# A nanobody against a SirB1 N-terminal domain-containing protein

The surface this nanobody covers is a patchwork of loops, helices and a short stretch of strand, with aromatic side chains, charged groups and exposed backbone. It belongs to the SirB1 N-terminal domain-containing protein of Hemiselmis andersenii. All structures and changes in binding described here are computed, and none is measured.

Target sequence: MQVVAAINRVMFDELGFKGNEGEYYDPRNSFVTEVLRRRMGIPITLALVYVCVAERLGLRVQGVNAPSHFLLRVRDTMGGGTGGDGHYFIDVFNKGKVMSLDGVQVLLTALGWAPFGRIQLPECPPRSLFARMLRNLTAVYQAAGQTSSFILCLSQLLEVVRATDGESVEHYEQQIDEYRWTSSARILNP

Starting nanobody: DVQLVESGGGLVQPGGSLRLSCAASGDTFSNADFGWYRQAPGKQRELVATIDMFDDSFYADSVKGRFTISRDNAKNTVYLQMNSLRPEDTAVYYCNAKPKRSPHSFDAYWGQGTLVTVSS

Predicted complex (target, then binder):
Amino acid sequence: MQVVAAINRVMFDELGFKGNEGEYYDPRNSFVTEVLRRRMGIPITLALVYVCVAERLGLRVQGVNAPSHFLLRVRDTMGGGTGGDGHYFIDVFNKGKVMSLDGVQVLLTALGWAPFGRIQLPECPPRSLFARMLRNLTAVYQAAGQTSSFILCLSQLLEVVRATDGESVEHYEQQIDEYRWTSSARILNP
Amino acid sequence: DVQLVESGGGLVQPGGSLRLSCAASGDTFSNADFGWYRQAPGKQRELVATIDMFDDSFYADSVKGRFTISRDNAKNTVYLQMNSLRPEDTAVYYCNAKPKRSPHSFDAYWGQGTLVTVSS
């Protein structure tokens, strides 16, 4: 795929975009402006940059959720695929490495999942990608104990979920109330 | 360190249901990915379902549509709801936690297992 090879050369080889393996949980990895500035990110934000570039070049690219990872999928309209599935996958966290479905299985094994049989890899629509960025950021801030940033990210996530799936919002509303009450109790009782 | 304790296993008739629980202790629950594995006598351990820290779930084809994995971060617990059980689902079920998402991390924590027997 000539377009993919060109994107990979410019984005990963020339501009030096890469996964932030050393500081994977740095919250800056989840902000596209910081990813663009620093040329470092996580699979989700690197994928967002890749998709934006690909769409401007007329290449249709889909996000795909995977255990502990996030990939891009491209349909091979030239019919040069691997034994009839007609798709290939791009690992933007690994410099745009192109993989067959079998290659994805090797990747999942390397991530510590030893699947026996096929694992379903659901599509991640573009609006869901934003929700995934926010979920990652809430996890990062919660693990770091940064309560104010965590509550802010949860509030933004609630708005995104409210716009797409109203039934799940109650969980986030309860979390926000619990953290807000706990933070107020600490202020009142230092 | 993460400690995992499975519960909810037992004897059930074909077509029945069980709900497994995996209670986690330690400071890494909310940023960990979890999985349920099973091992039947004389067979290799196999992946049943995973749930990542983003609440995205993934299933082996053999259980999709019958099993549901979920997590409750407030209770530090992962669940496996098993419906329409079959004799081939008989196995020891293990909970597994992976606290790091880095491609270079292979650290995993395992529970003791809970036995599920599906027998008529």

Numbering runs sequentially along each chain, without an antibody scheme. Each candidate makes one substitution in the incumbent, the best design up to that point, and is compared with it.

## CDR1 and the helix around Ala139

Should Asn31→Leu go into the affinity-maturation round? Yes; it is predicted to boost binding, and the candidate becomes the incumbent. In CDR1, asparagine only grazes the target's Tyr25, whereas leucine rests against Tyr25, Ala139, Val140 and Ala143, a largely nonpolar patch that plausibly suits it. The pose also shifts, bringing the binder's Ser30 onto the target's Ala139 and Gln142 while some framework packing on the target's Trp113 is lost.

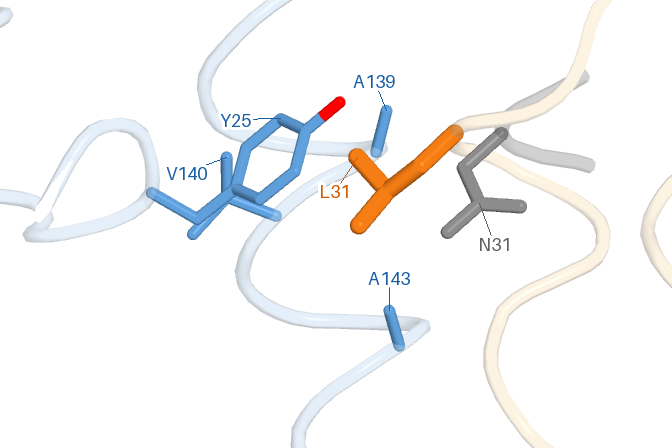
Asn31→Leu beside target Tyr25, Ala139, Val140 and Ala143, with the old side chain gray, the new one orange and the target's residues blue. Only one of the repeated predictions is pictured each time, with dashes for its possible hydrogen bonds; the discussion ignores those that don't recur across predictions.

## CDR3 from Glu21 to Trp113

Could Lys100→Arg weaken the interaction with the target? Unlikely; the prediction is that it strengthens it, and arginine is carried forward. Both residues hydrogen-bond through their backbone to the target's Tyr25. Arginine also lies against the target's Ser68 and hydrogen-bonds to it and to the backbone of Leu111, probably because its broad guanidinium group can serve several partners.

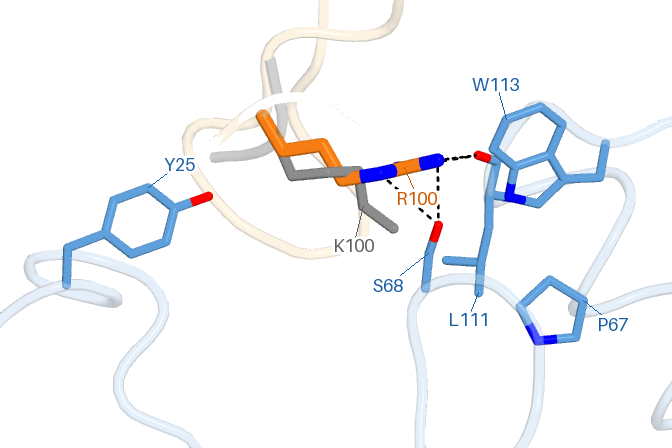
Lys100→Arg among target Tyr25, Pro67, Ser68, Leu111 and Trp113.

Is binding gained or reduced with Lys98→Ala? Reduced, by prediction, so lysine stays. It sits against the target's Gly112 and Trp113 and hydrogen-bonds to the Gly112 backbone. Alanine keeps no steady contact and is presumably too short to reach this loop.

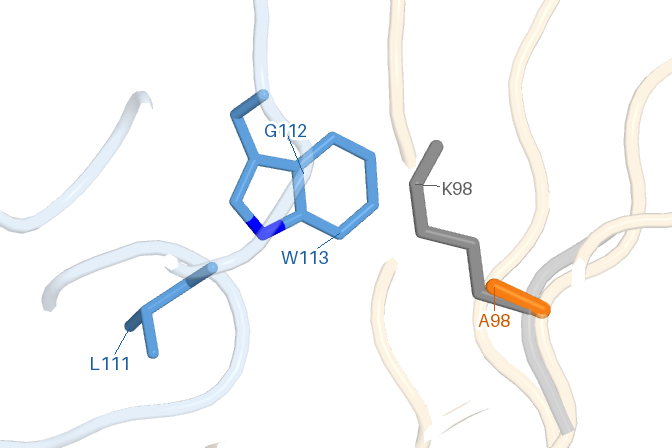
Lys98→Ala near target Leu111, Gly112 and Trp113.

Does Ser102→Gly belong in the affinity-maturation round? It is optional; predicted binding is about the same, and the incumbent keeps serine. Serine hydrogen-bonds to the target's Glu21 and leans on Tyr24, while glycine merely brushes Tyr24. Those serine contacts appear dispensable.

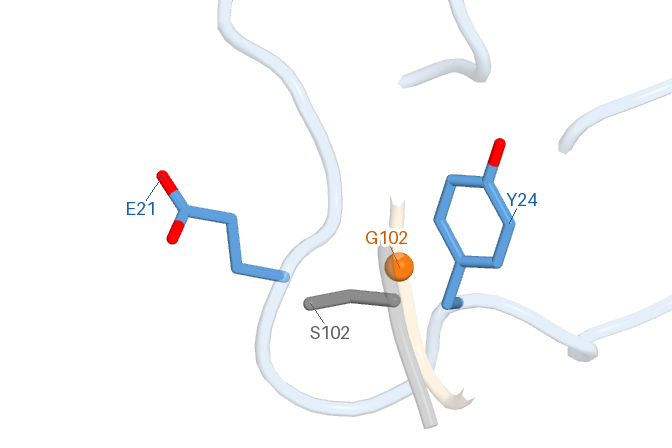
Ser102→Gly beside target Glu21 and Tyr24.

Could Arg100→Tyr weaken the interaction? Yes, it is predicted to weaken it greatly, and arginine remains. Tyrosine lies against the target's Tyr25 but makes none of arginine's hydrogen bonds to Tyr25, Ser68 or Leu111. The binder's Ser102 also loses its contacts. An aromatic ring seems a poor replacement for a flexible donor linking separate stretches of the target.

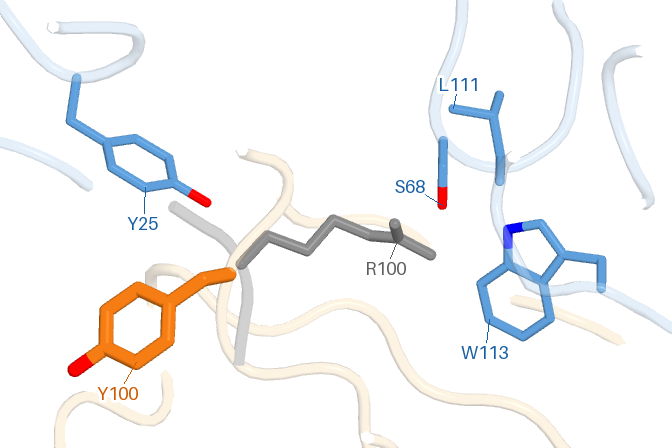
Arg100→Tyr among target Tyr25, Ser68, Leu111 and Trp113.

Is binding gained or reduced with Phe106→Tyr? Neither; computed binding is essentially unchanged, and phenylalanine stays. Both rings cover the target's Leu111 and Gly112. Tyrosine adds a hydrogen bond to the Gly112 backbone, which may only repay the cost of taking its hydroxyl out of water.

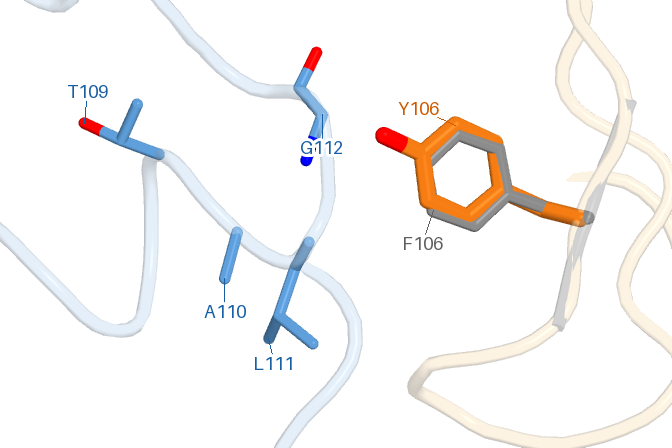
Phe106→Tyr alongside target Thr109, Ala110, Leu111 and Gly112.

Should Arg101→Asn enter the affinity-maturation round? Optional; binding is predicted to be unaffected, so the incumbent stands. In the current pose, either residue only skims the target's Glu21, Tyr24 and Tyr25, which suggests the positive charge does little here.

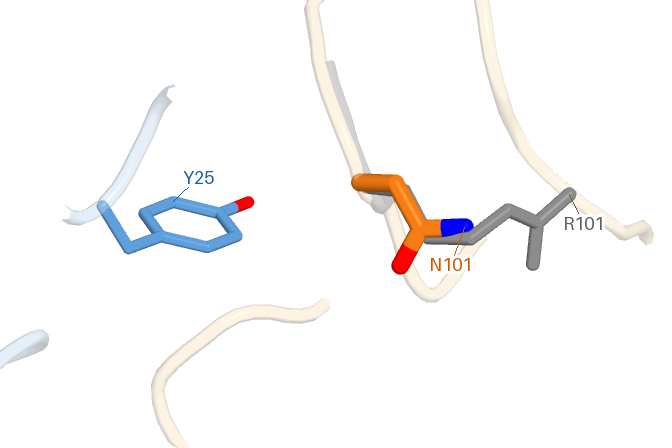
Arg101→Asn near target Tyr25.

Might Phe106→Arg weaken the interaction? Yes, a large loss is predicted, and the candidate is dropped. Arginine gives up the ring's packing on the target's Leu111 and Gly112 and scarcely reaches Ala110. The binder's Asp52 and Ser102 lose hydrogen bonds too. A charged side chain probably fits this nonpolar spot badly.

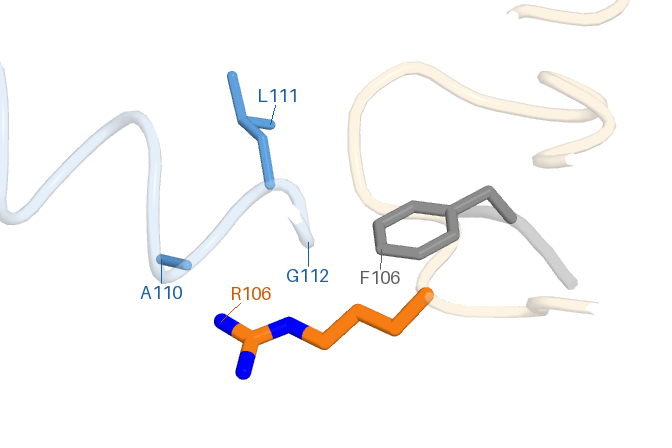
Phe106→Arg near target Ala110, Leu111 and Gly112.

Is binding gained or reduced with Lys98→Ile? Gained, in the prediction, making this candidate the incumbent. Isoleucine keeps the packing on the target's Gly112 and Trp113 without lysine's hydrogen bond, and the binder's framework Tyr37 gains a bond to the backbone of the target's Ala114. Taken with the alanine result, this suggests that position 98 needs nonpolar bulk more than charge.

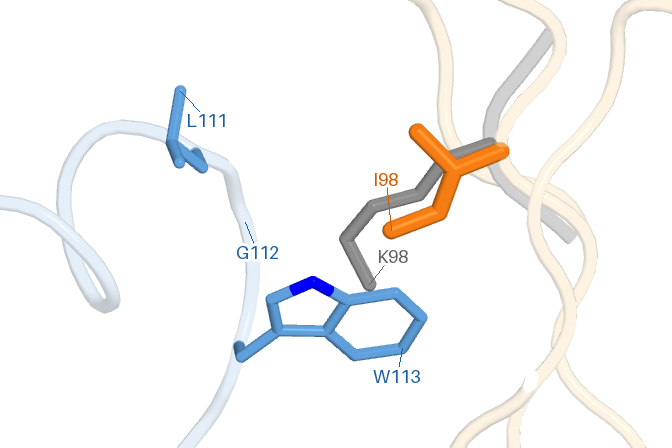
Lys98→Ile beside target Leu111, Gly112 and Trp113.

Should Arg101→Tyr go forward to affinity maturation? Optional; modelled binding hardly moves, and arginine is retained. Like arginine, tyrosine makes only glancing contact with the target's Tyr24 and Tyr25, so the ring apparently finds nothing to stack on firmly.

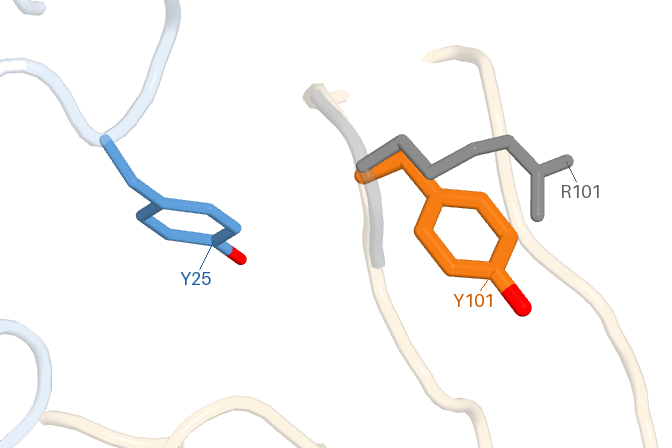
Arg101→Tyr near target Tyr25.

## The rim from Leu111 to Gln142

Could Phe54→Pro weaken the interaction? Unlikely; it is expected to stay similar, and phenylalanine is kept. In CDR2, proline preserves the packing on the target's Arg132 and the backbone hydrogen bond to Arg135, while trading contact with Asn136 for packing on Arg135. The binder's Asp52 leaves the target's Ser68 for a salt bridge with Arg132, so gains and losses may cancel.

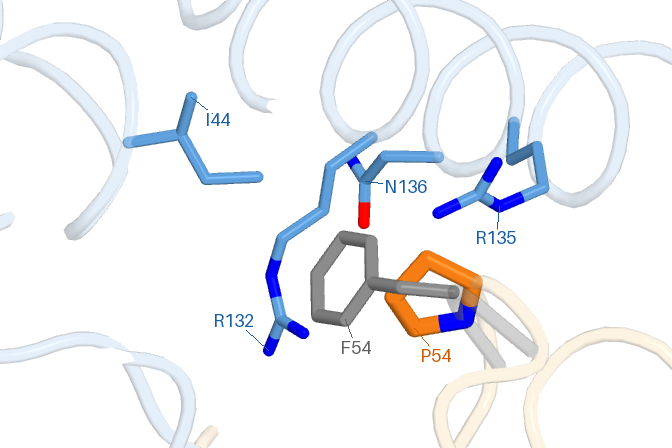
Phe54→Pro with target Ile44, Arg132, Arg135 and Asn136.

Is binding gained or reduced with Phe106→Ala? The prediction is reduced binding, so the ring stays. This CDR3 alanine still meets the target's Leu111 but no longer covers Gly112. A methyl group likely buries too little of the surface that phenylalanine and tyrosine both span.

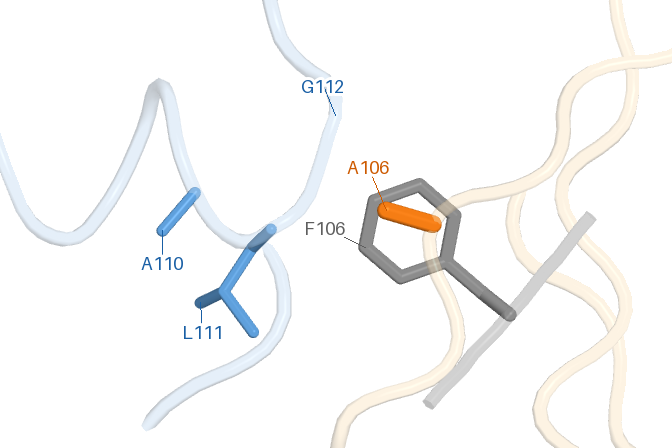
Phe106→Ala near target Ala110, Leu111 and Gly112, with the old binder laid onto the new pose.

Does Ser30→Ala merit a place in affinity maturation? It is optional; predicted binding is much the same, and serine remains. In CDR1, alanine keeps the packing on the target's Ala139 and Gln142 but loses the hydrogen bond to the Ala139 backbone. That bond seems to add little.

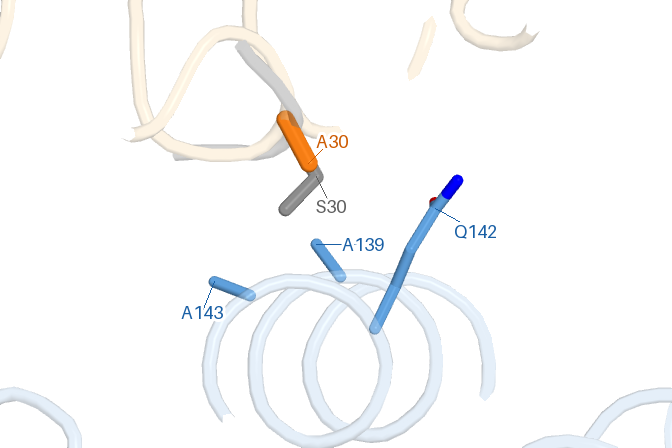
Ser30→Ala beside target Ala139, Gln142 and Ala143.

## The tip of CDR3

Could Ser102→Lys weaken the interaction? Yes, sharply, according to the prediction, and the candidate is set aside. Lysine might seem a natural partner for the target's Glu21, yet it loses serine's contacts with Glu21 and Tyr24 and only grazes Tyr25. The binder's framework Leu47 also slips off the target's Trp113 and Ala114. Since glycine is tolerated, lysine's size or charge is a likelier cause than the missing hydrogen bond.

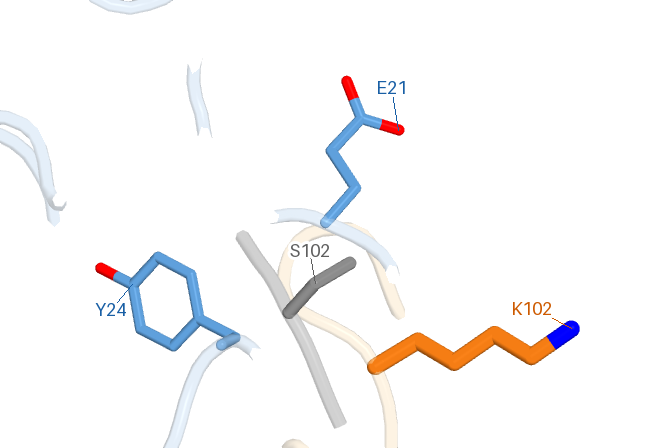
Ser102→Lys near target Glu21 and Tyr24.

Is binding gained or reduced with Arg101→Ile? Neither; the prediction is about level, and the incumbent holds. Isoleucine is as loosely engaged with the target's Tyr24 and Tyr25 as arginine. Charged, polar, aromatic and aliphatic residues fare alike here, as expected of a side chain that mostly faces solvent.

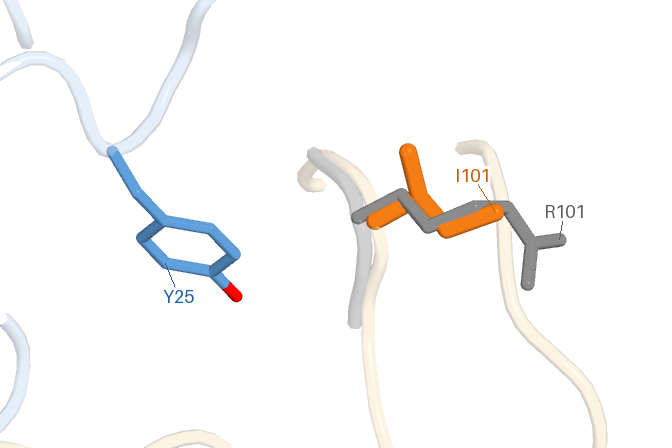
Arg101→Ile near target Tyr25.

Should Pro103→Tyr go into the affinity-maturation round? No; it is predicted to undermine binding severely, and proline stays. Tyrosine keeps proline's packing on the target's Tyr24 and Phe93, reaches Glu21, His69 and Leu111, and hydrogen-bonds to His69. These local gains do not explain the result. The binder's Ser30 loses its hold on the target's Ala139 and Gln142, so the larger ring, or the loss of proline's rigidity, may disturb how the whole nanobody sits.

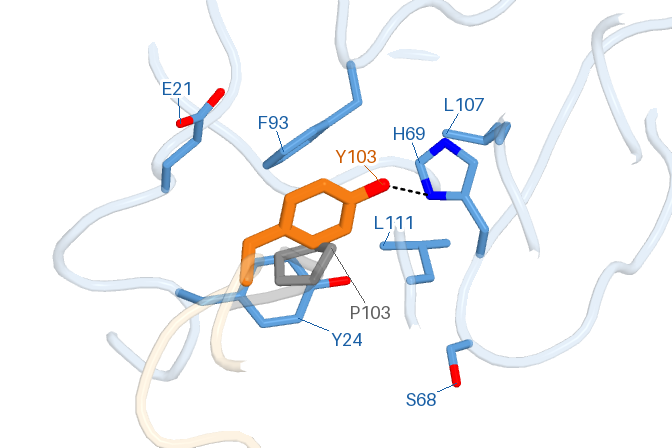
Pro103→Tyr among target Glu21, Tyr24, Ser68, His69, Phe93, Leu107 and Leu111.

## The whole interface

The best design combines Asn31→Leu, Lys100→Arg and Lys98→Ile. It is predicted to bind far better than the starting nanobody, and its interface is modelled with confidence.

Final nanobody: DVQLVESGGGLVQPGGSLRLSCAASGDTFSLADFGWYRQAPGKQRELVATIDMFDDSFYADSVKGRFTISRDNAKNTVYLQMNSLRPEDTAVYYCNAIPRRSPHSFDAYWGQGTLVTVSS

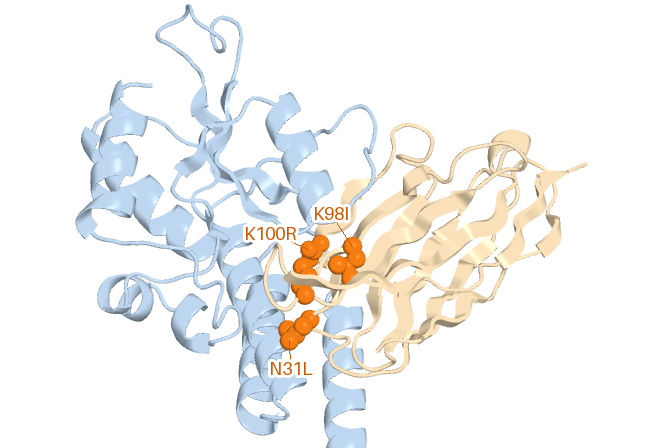
The final complex, with the target pale blue, the binder pale orange and the side chains that differ from the start as orange spheres.

The predictions favor nonpolar bulk at three binder positions: leucine at 31 against the target's Tyr25 and the Ala139 helix, isoleucine at 98 against Gly112 and Trp113, and an aromatic ring at 106 over Leu111 and Gly112. At binder position 100 they favor arginine, hydrogen-bonding to the target's Tyr25, Ser68 and Leu111. The CDR3 tip does best with a small residue at 102 and proline at 103.

The binder's Asp33, Leu47 and Thr50 also surround the target's Trp113, Phe58 lies on Pro67 and its neighbors, and Asp56 forms a salt bridge with Arg132, though no candidate tests these positions. Binder position 101 accepts varied chemistry, while 30 tolerates alanine and 54 proline.

The predictions argue against alanine at 98 or 106, tyrosine at 100 or 103, lysine at 102 and arginine at 106. Added contacts alone are an unreliable guide, since a side chain can touch more of this target while another loop loses its footing.